The target is a DUF2249 domain-containing protein from Actinomycetota.

Target sequence: MNQPVEILPTAPQPAEPAGHACGCGGHDDADPVLDVRTIPHAIRHATVFGAFDAIAPGGSLVIVAPHAPRPLLAQLAERAPVDVEYLVEGPDAWHVRITRRTVD

Starting antibody Fv, with heavy chain (HC) and light chain (LC) each numbered sequentially: VH: QVQLQESGPGLVKPSETLSVTCTVSGGPGSVRSQSWGWIRQPPGKGLEWIGSISYSLGTYYNPSLKSRVTISVDTSKNQFSLKLSSVTAADTAVYYCARLTKRISLREGPGPSYTIKHWGQGTLVTVSS VL: DIQMTQSPSTLSASVGDSVTITCRASQSIYSTLAWYQQKPGKAPKLLIYKASSLQSGVPSRFSGSGSGTEFTLTISSLQPDDFATYYCQQDSERPFTFGQGTKLEIK

Predicted starting complex, target first:
């Protein structure tokens, strides 16, 4: 049951002032990416929920999935307010950005 | 980042076929992994949606043009193209290619929405004798 | 097809003013409306999507509101860079029709 999973660092990072001004619109390049194609089916949703819960409000998580992850997205939306953007729409992989909205 | 570049003939004679090609570079995936659109703008006038092609190669054409429009993808060149047949002076316009960005609001309204974050710079095609 | 009607067609204003542009849909499009800015000789640029969501990199003086059939784009504290033509577009159902445009001119 324990297959290696590809987990990227999930620490939310505002633009770092050290060394260079990373473009404020460059948010996409800094987003953590979780490739769920390497995660066993039995733990896939729980792994994604754990990664998502580590994302600060205003932050984003990119999921790489083998199919359009509609059930997973519905469950994530029930955990927190989110915006969803499809970056790649298959046929072999879906790249989906999930942004956790800030609460007013 | 995704970059889009139109190439077209500049001048097309009436009754002939207008053909514009969009070359895609940068970005994740390939032309086959995205949805693409064509929009035109006659000089001094507003924007008109022409049609789109999805990652599944499904095509969706503006009914006002549908009998004259073909949109296709060439995966090997990372390009997609517009052909508009039987052109007249009314088809003189700047032609824009675009990447459609699918966005979802769960439990809200009808289906997914598509917005255009990335546009080509546009190419003018004039229909004249 | 869903008809999109913008008003006014032309709007004159000064730097520092606040302006509002209205877009009406011929049937409900819920919140599936986008706003674009276009400068002469350039491609349109996305400002607002889903009626009120600000696109990344767009200044916060731009805001959108509305749902159903009535939508507004508000630009507060106009800057010289904001004098352009603005288009709304519905993306509720194909074809994804545009409004006819509103030209914002310097007074």
């Amino acid at each position: 049951m324990n297959q290696p999973v590809e987990i990227l660092p999930t620490a939310p990072q505002p633009a770092e002032p050290a060394g260079h001004a990373c473009g404020c619109g460059g948010h996409d390049d800094a987003d953590p990416v979780l490739d769920v194609r390497t995660i066993p089916h039995a733990i896939r949703h729980a792994t994604v929920f754990g990664a998502f819960d580590a994302i600060a409000p205003g932050g984003s998580l990119v999921i790489v999935a083998p199919h359009a992850p509609r059930p997973l997205l519905a469950q994530l939306a029930e955990r927190a307010p989110v915006d969803v953007e499809y970056l790649v729409e298959g046929p072999d992989a879906w790249h989906v950005r999930i942004t956790r909205r800030t609460v007013d | 980042q995704v970059q889009l570049q139109e190439s077209g003939p500049g001048l097309v004679k009436p009754s002939e076929t207008l053909s514009v090609t969009c070359t895609v570079s940068g970005g994740p995936g390939s032309v086959r992994s995205q949805s693409w659109g064509w929009i035109r703008q006659p000089p001094g006038k507003g924007l008109e949606w022409i049609g789109s092609i999805s990652y599944s190669l499904g095509t969706y054409y503006n009914p006002s043009l549908k009998s004259r429009v073909t949109i296709s993808v060439d995966t090997s060149k990372n390009q997609f193209s517009l052909k508009l047949s039987s052109v007249t002076a009314a088809d003189t316009a700047v032609y824009y290619c675009a990447r459609l960005t699918k966005r979802i609001s769960l439990r809200e309204g009808p289906g997914p929405s598509y917005t255009i974050k990335h546009w080509g710079q546009g190419t003018l095609v004039t229909v004249s004798s | 097809d869903i008809q999109m009607t913008q008003s006014p067609s032309t709007l004159s204003a000064s730097v520092g003013d606040s302006v509002t542009i209205t877009c009406r849909a011929s049937q409900s499009i819920y919140s599936t409306l986008a706003w674009y800015q276009q400068k002469p000789g350039k491609a349109p640029k996305l400002l607002i999507y889903k009626a009120s969501s600000l696109q990344s990199g767009v200044p916060s003086r731009f805001s959108g509101s509305g749902s159903g059939t009535e939508f507004t784009l508000t630009i507060s504290s106009l800057q010289p860079d904001d004098f352009a033509t603005y288009y709304c577009q519905q993306d509720s159902e194909r074809p994804f029709t545009f409004g006819q445009g509103t030209k914002l001119e310097i007074k």

Nothing here is measured in a laboratory: all structures and effects on binding are computed predictions.

## HC P28I

HC P28I is predicted to neither help nor hurt binding relative to the starting design, which serves as the first reference. The proline, in CDR-H1, rests against target V88, and isoleucine does the same. Either nonpolar side chain appears adequate for this contact, and the reference keeps proline.

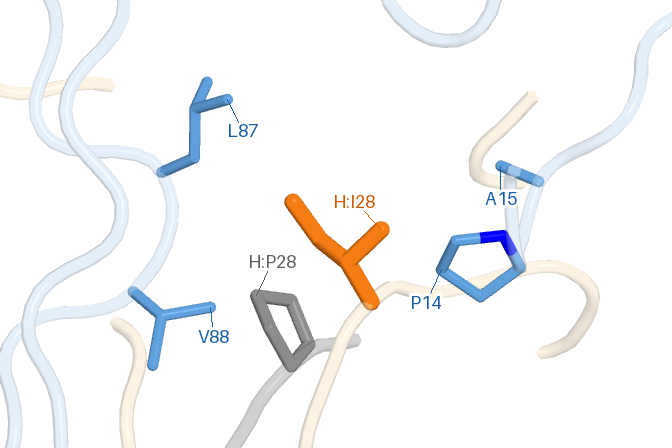
HC P28I near target P14, A15, L87 and V88, with the old side chain in gray, the new one in orange and target residues in blue. Dashes in these pictures mark polar contacts in a single prediction; the text counts only contacts that most of the models share.

## HC S35D

Given HC S35D, the model would expect binding to be essentially unaltered. The CDR-H1 serine hydrogen-bonds to target E89, whereas aspartate gives up that bond and brings a negative charge close to the glutamate. This would ordinarily be unfavorable, so the contacts do not explain the tolerance. Serine stays.

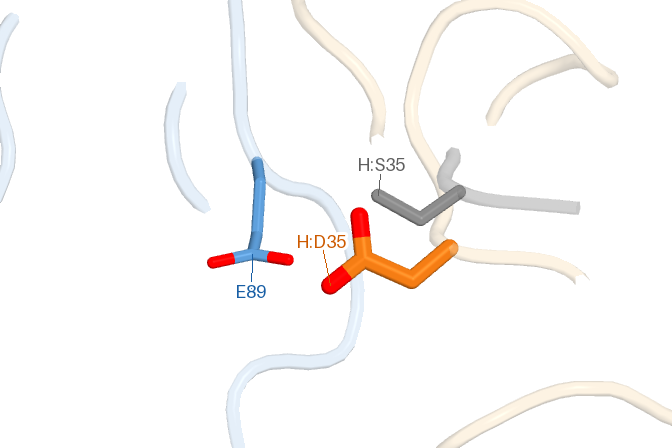
HC S35D beside target E89.

## HC Y55F

As a variant of the reference, HC Y55F is predicted to be about equally effective. In CDR-H2, the tyrosine lies against target E89, while phenylalanine, lacking the hydroxyl, meets target P91 instead. HC S56 gains a hydrogen bond to E89, and HC Q34 trades its bond to the backbone of target L87 for contact with V88. The exchanges seem to balance, and the mutation is not kept.

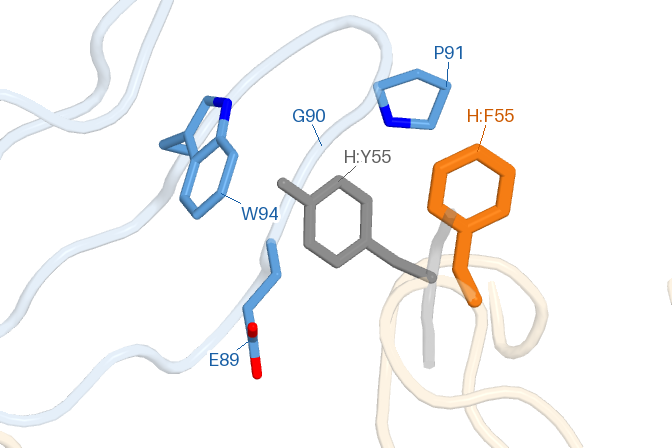
HC Y55F with target E89, G90, P91 and W94.

## HC S33W

The variant with HC S33W is expected to bind about as avidly as the reference. This CDR-H1 serine makes a backbone-to-backbone hydrogen bond with target E89 and also bonds to the backbone of target G90. The tryptophan variant cannot be placed reliably, leaving it unclear how so large a ring is accommodated. The reference is unchanged.

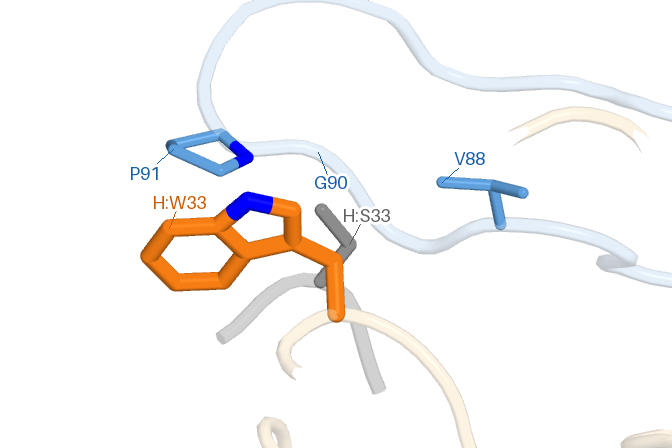
HC S33W near target V88, G90 and P91.

## HC T101G

Against the target, the HC T101G form is predicted to perform worse than the reference. The threonine sits in CDR-H3 and leans on E85, in a strand of the target. Glycine has no side chain to offer and makes a backbone more flexible. Either effect could contribute, although the variant's pose is too uncertain to tell. Threonine is retained.

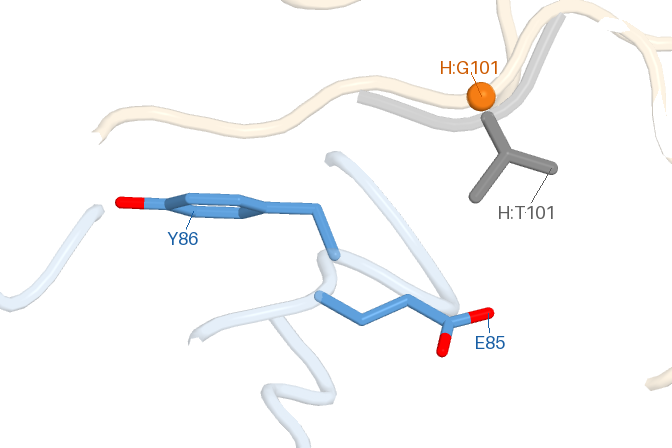
HC T101G near target E85 and Y86, with the variant laid onto the earlier design's pose.

## HC S33T

There is reason to expect that HC S33T makes binding weaker. Threonine preserves the hydroxyl of the serine that bonds to target E89 and G90, but adds a methyl group on the beta carbon. Since tryptophan is tolerated, branching next to the backbone is a likelier difficulty than overall size. No dependable pose confirms this, and the mutation is dropped.

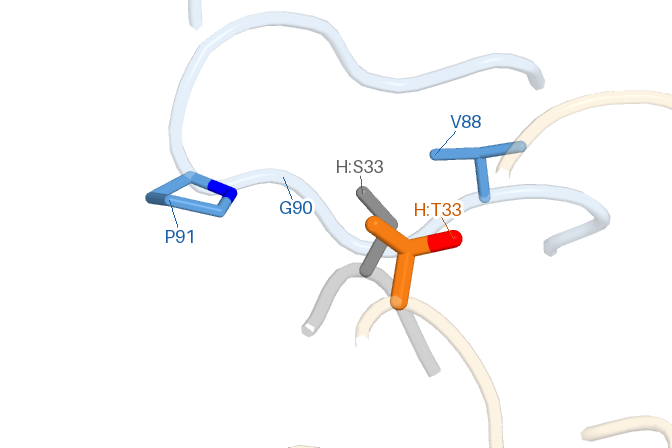
HC S33T near target V88, G90 and P91.

## HC R107E

HC R107E is predicted to hurt binding. The CDR-H3 arginine only grazes E78, in a helix of the target. Glutamate shortens the side chain and reverses its charge near that acidic residue, which could be unfavorable, but the variant's placement is unresolved and the old contact is too faint to settle the cause. Arginine remains.

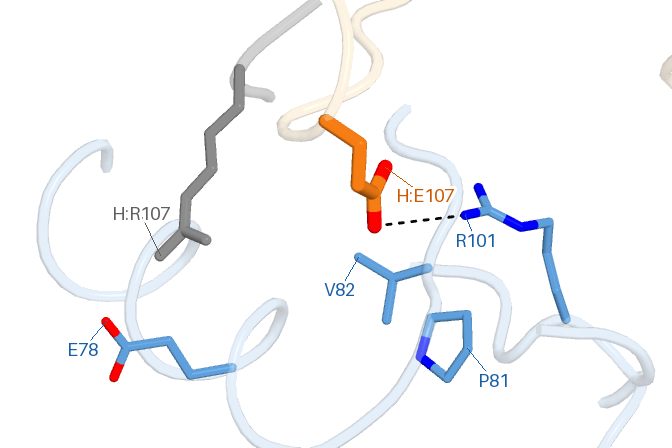
HC R107E with target E78, P81, V82 and R101.

## HC I104M

With HC I104M, expected binding is largely unchanged. The isoleucine, in CDR-H3, pairs its backbone with that of target V84 and sets its side chain against target Y86. Methionine is a flexible hydrophobic residue of similar volume and might serve equally well, though the model does not position this variant with confidence. It is not adopted.

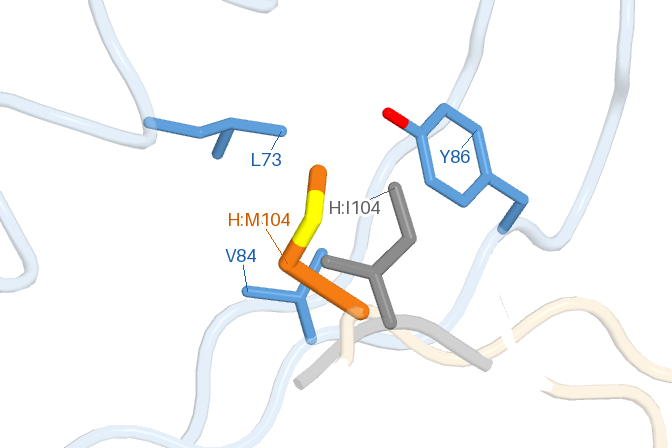
HC I104M among target L73, V84 and Y86.

## HC K102G

HC K102G yields a weaker predicted binder than the reference. This CDR-H3 lysine pairs its backbone with target Y86, lies along Y86 and E89, and forms a salt bridge with E89, albeit near the like charge of target R70. The variant has no trustworthy pose, but glycine necessarily forfeits the side-chain contacts and may loosen the backbone pairing too. Lysine stays.

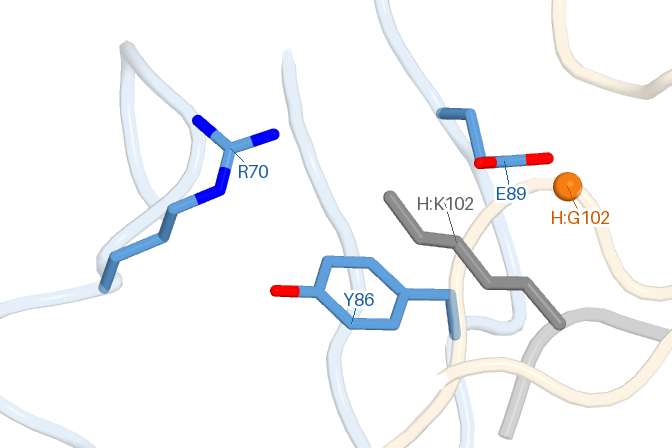
HC K102G near target R70, Y86 and E89, with the variant laid onto the earlier design's pose.

## HC S33H

The binder carrying HC S33H should, by prediction, hold the target about as avidly as the reference. Histidine preserves the backbone bond with target E89 and replaces serine's bond to G90 with packing against G90 and P91.

The binder shifts on the target. HC Q34 exchanges its bond to target L87 for contact with V88, HC Y55 leaves target E89 as HC S56 bonds to it, and LC Y49 reaches target D83. A ring thus seems to fit here without net benefit, and serine is kept.

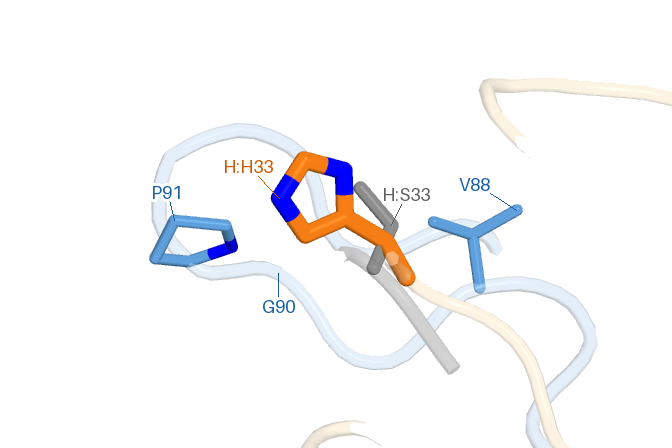
HC S33H near target V88, G90 and P91.

## HC L106G

The HC L106G form is computed to perform on a par with the reference. The CDR-H3 leucine nestles against target L73 and A77, both helical, whereas glycine merely brushes target A77 and V82. Losing hydrophobic packing usually carries a cost, so its absence suggests that this leucine contributes little in the starting design. The reference stands.

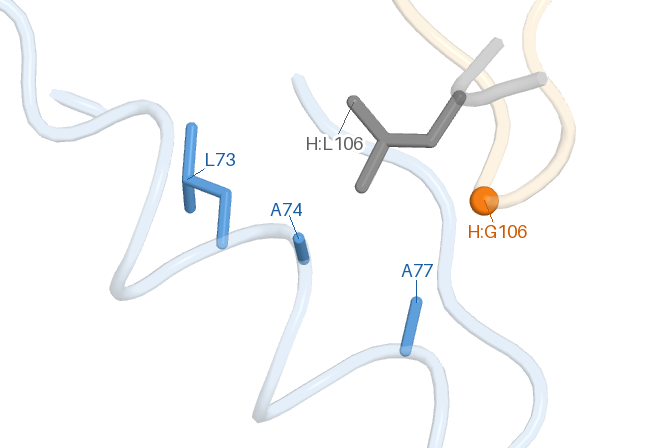
HC L106G near target L73, A74 and A77.

## HC I104V

There is reason to expect that HC I104V makes binding much stronger, and this variant becomes the reference. Valine, one carbon smaller than isoleucine, keeps the backbone pairing with target V84 but loses the contact with Y86.

That loss alone does not explain the gain. In the new reference, however, HC S105 hydrogen-bonds to target D83, and HC L106 pairs its backbone with target V82. A compact side chain that favors strand geometry may let CDR-H3 settle more fully along the target, which the longer isoleucine and methionine would not.

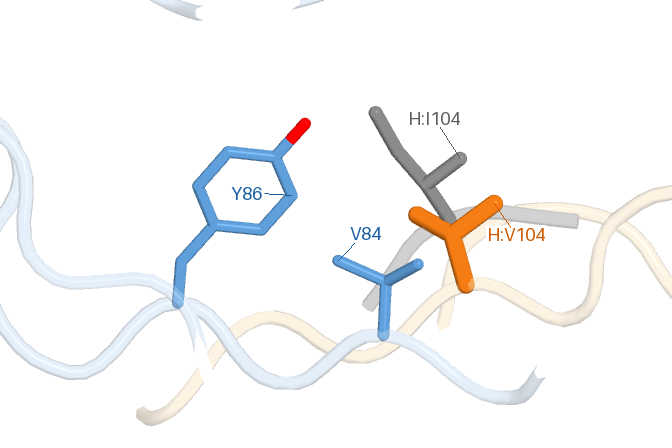
HC I104V beside target V84 and Y86.

## HC L106F

Evaluated in the new reference, HC L106F is predicted to hurt binding. Leucine now fits among target L73, A77, V82 and V84, while its backbone bonds to target V82 and R101. Phenylalanine touches only the helix side, at L73, A74 and A77, and loses those bonds.

HC K102 and V104 gain contact with target E89 and V84, respectively, but HC R107 approaches the like-charged target R101. Also lost are the hydrogen bonds from HC R99 to target L87 and from HC S105 to target D83, and the salt bridge from HC R103 to target E85. With glycine tolerated earlier, the likely problem is excess bulk displacing the loop. Leucine is retained.

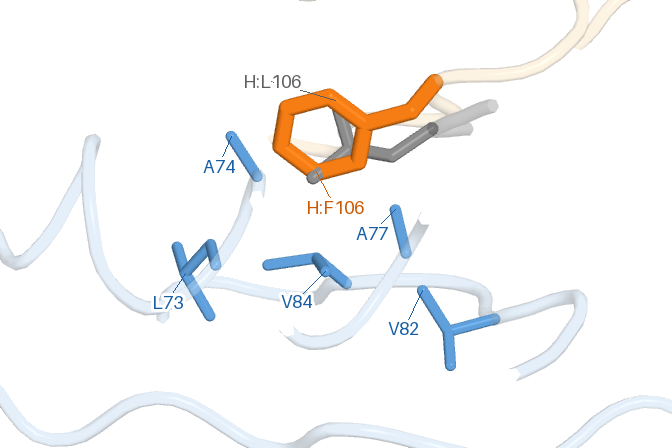
HC L106F among target L73, A74, A77, V82 and V84.

## HC S35L

Given HC S35L, the model would expect greatly diminished binding. Leucine cannot reproduce the serine's hydrogen bond to target E89, and the variant's pose is uncertain. Aspartate also lost that bond, without penalty in the earlier reference, so a larger, nonpolar group beside the carboxylate is the more plausible cause. The mutation is discarded.

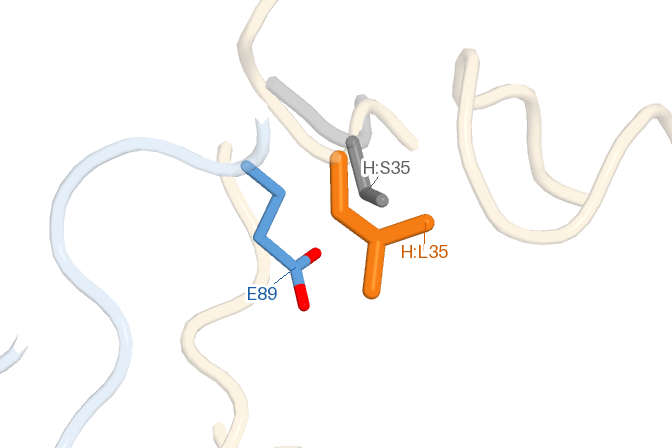
HC S35L beside target E89.

## HC S33V

As a variant of the reference, HC S33V is a far weaker binder in the prediction. It replaces the serine that bonds to the backbones of target E89 and G90, and no reliable pose emerges. Valine shares threonine's beta branch, which the tolerated histidine and tryptophan lack. This strengthens the inference that branching crowds the close approach of the backbones. Serine stays.

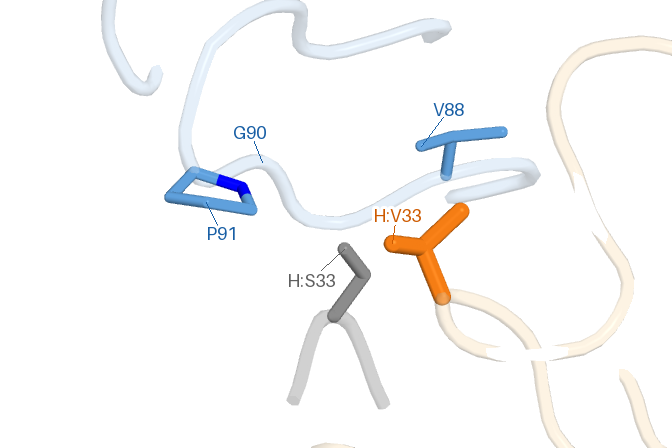
HC S33V near target V88, G90 and P91.

## HC R107G

The variant with HC R107G is expected to bind less avidly than the reference. The arginine now stretches across target A77, A80 and P81, whereas glycine makes no lasting contact. The backbones of HC L106 and E108 lose their bonds to target R101, and a new salt bridge from HC E108 to that residue apparently fails to compensate. Since glutamate also fares poorly, arginine's length and positive charge may both help seat the loop. It is retained.

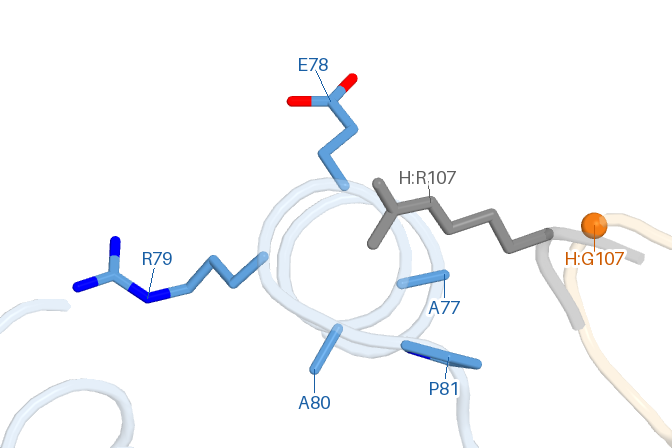
HC R107G with target A77, E78, R79, A80 and P81.

## HC T101R

Against the target, the HC T101R form is predicted to perform far better than the reference, and it is carried forward. Threonine simply touches target E85. Arginine keeps that contact, adds a salt bridge to E85 and extends over target L87.

It also comes near the positive target R97, and some contacts disappear: HC P28 with target V88, the HC R99 bond to target L87, and the HC K117 salt bridge with E85. Arginine's reach and charge appear to outweigh these costs, consistent with the predicted loss when glycine removes the side chain.

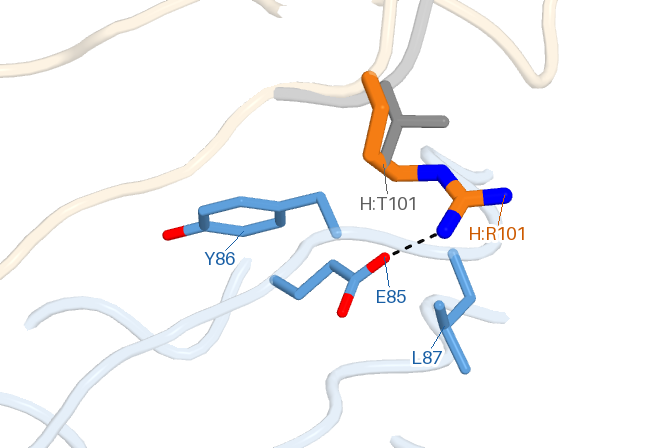
HC T101R with target E85, Y86 and L87.

## What the target favors

The best design combines HC I104V and HC T101R. It has a confidently modelled interface and far better predicted binding than the start.

Final sequence: VH: QVQLQESGPGLVKPSETLSVTCTVSGGPGSVRSQSWGWIRQPPGKGLEWIGSISYSLGTYYNPSLKSRVTISVDTSKNQFSLKLSSVTAADTAVYYCARLRKRVSLREGPGPSYTIKHWGQGTLVTVSS VL: DIQMTQSPSTLSASVGDSVTITCRASQSIYSTLAWYQQKPGKAPKLLIYKASSLQSGVPSRFSGSGSGTEFTLTISSLQPDDFATYYCQQDSERPFTFGQGTKLEIK

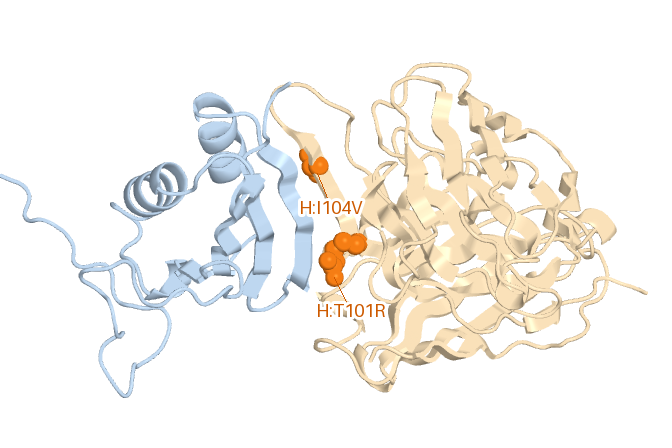
The whole final complex, with the target in pale blue, the binder in pale orange and the side chains that differ from the start as orange spheres.

The predictions favor a CDR-H3 that runs alongside the target's strand, with HC K102, V104 and L106 pairing their backbones with target Y86, V84 and V82, respectively. HC 101 is best served by a long, positive side chain that reaches target E85 and L87, and HC 104 by compact valine. HC 102 favors lysine, which lies against target Y86. Leucine suits HC 106, between the target's helix and strand, and arginine suits HC 107, across target A77, A80 and P81.

In CDR-H1, HC S33, Q34 and S35 hold target L87 and E89 through hydrogen bonds. The predictions favor a residue without a beta branch at HC 33 and a small polar one at HC 35, while HC 28 and 55 accept the conservative changes tried. They argue against threonine or valine at HC 33, leucine at HC 35, phenylalanine at HC 106, glutamate at HC 107, and glycine at HC 101, 102 or 107.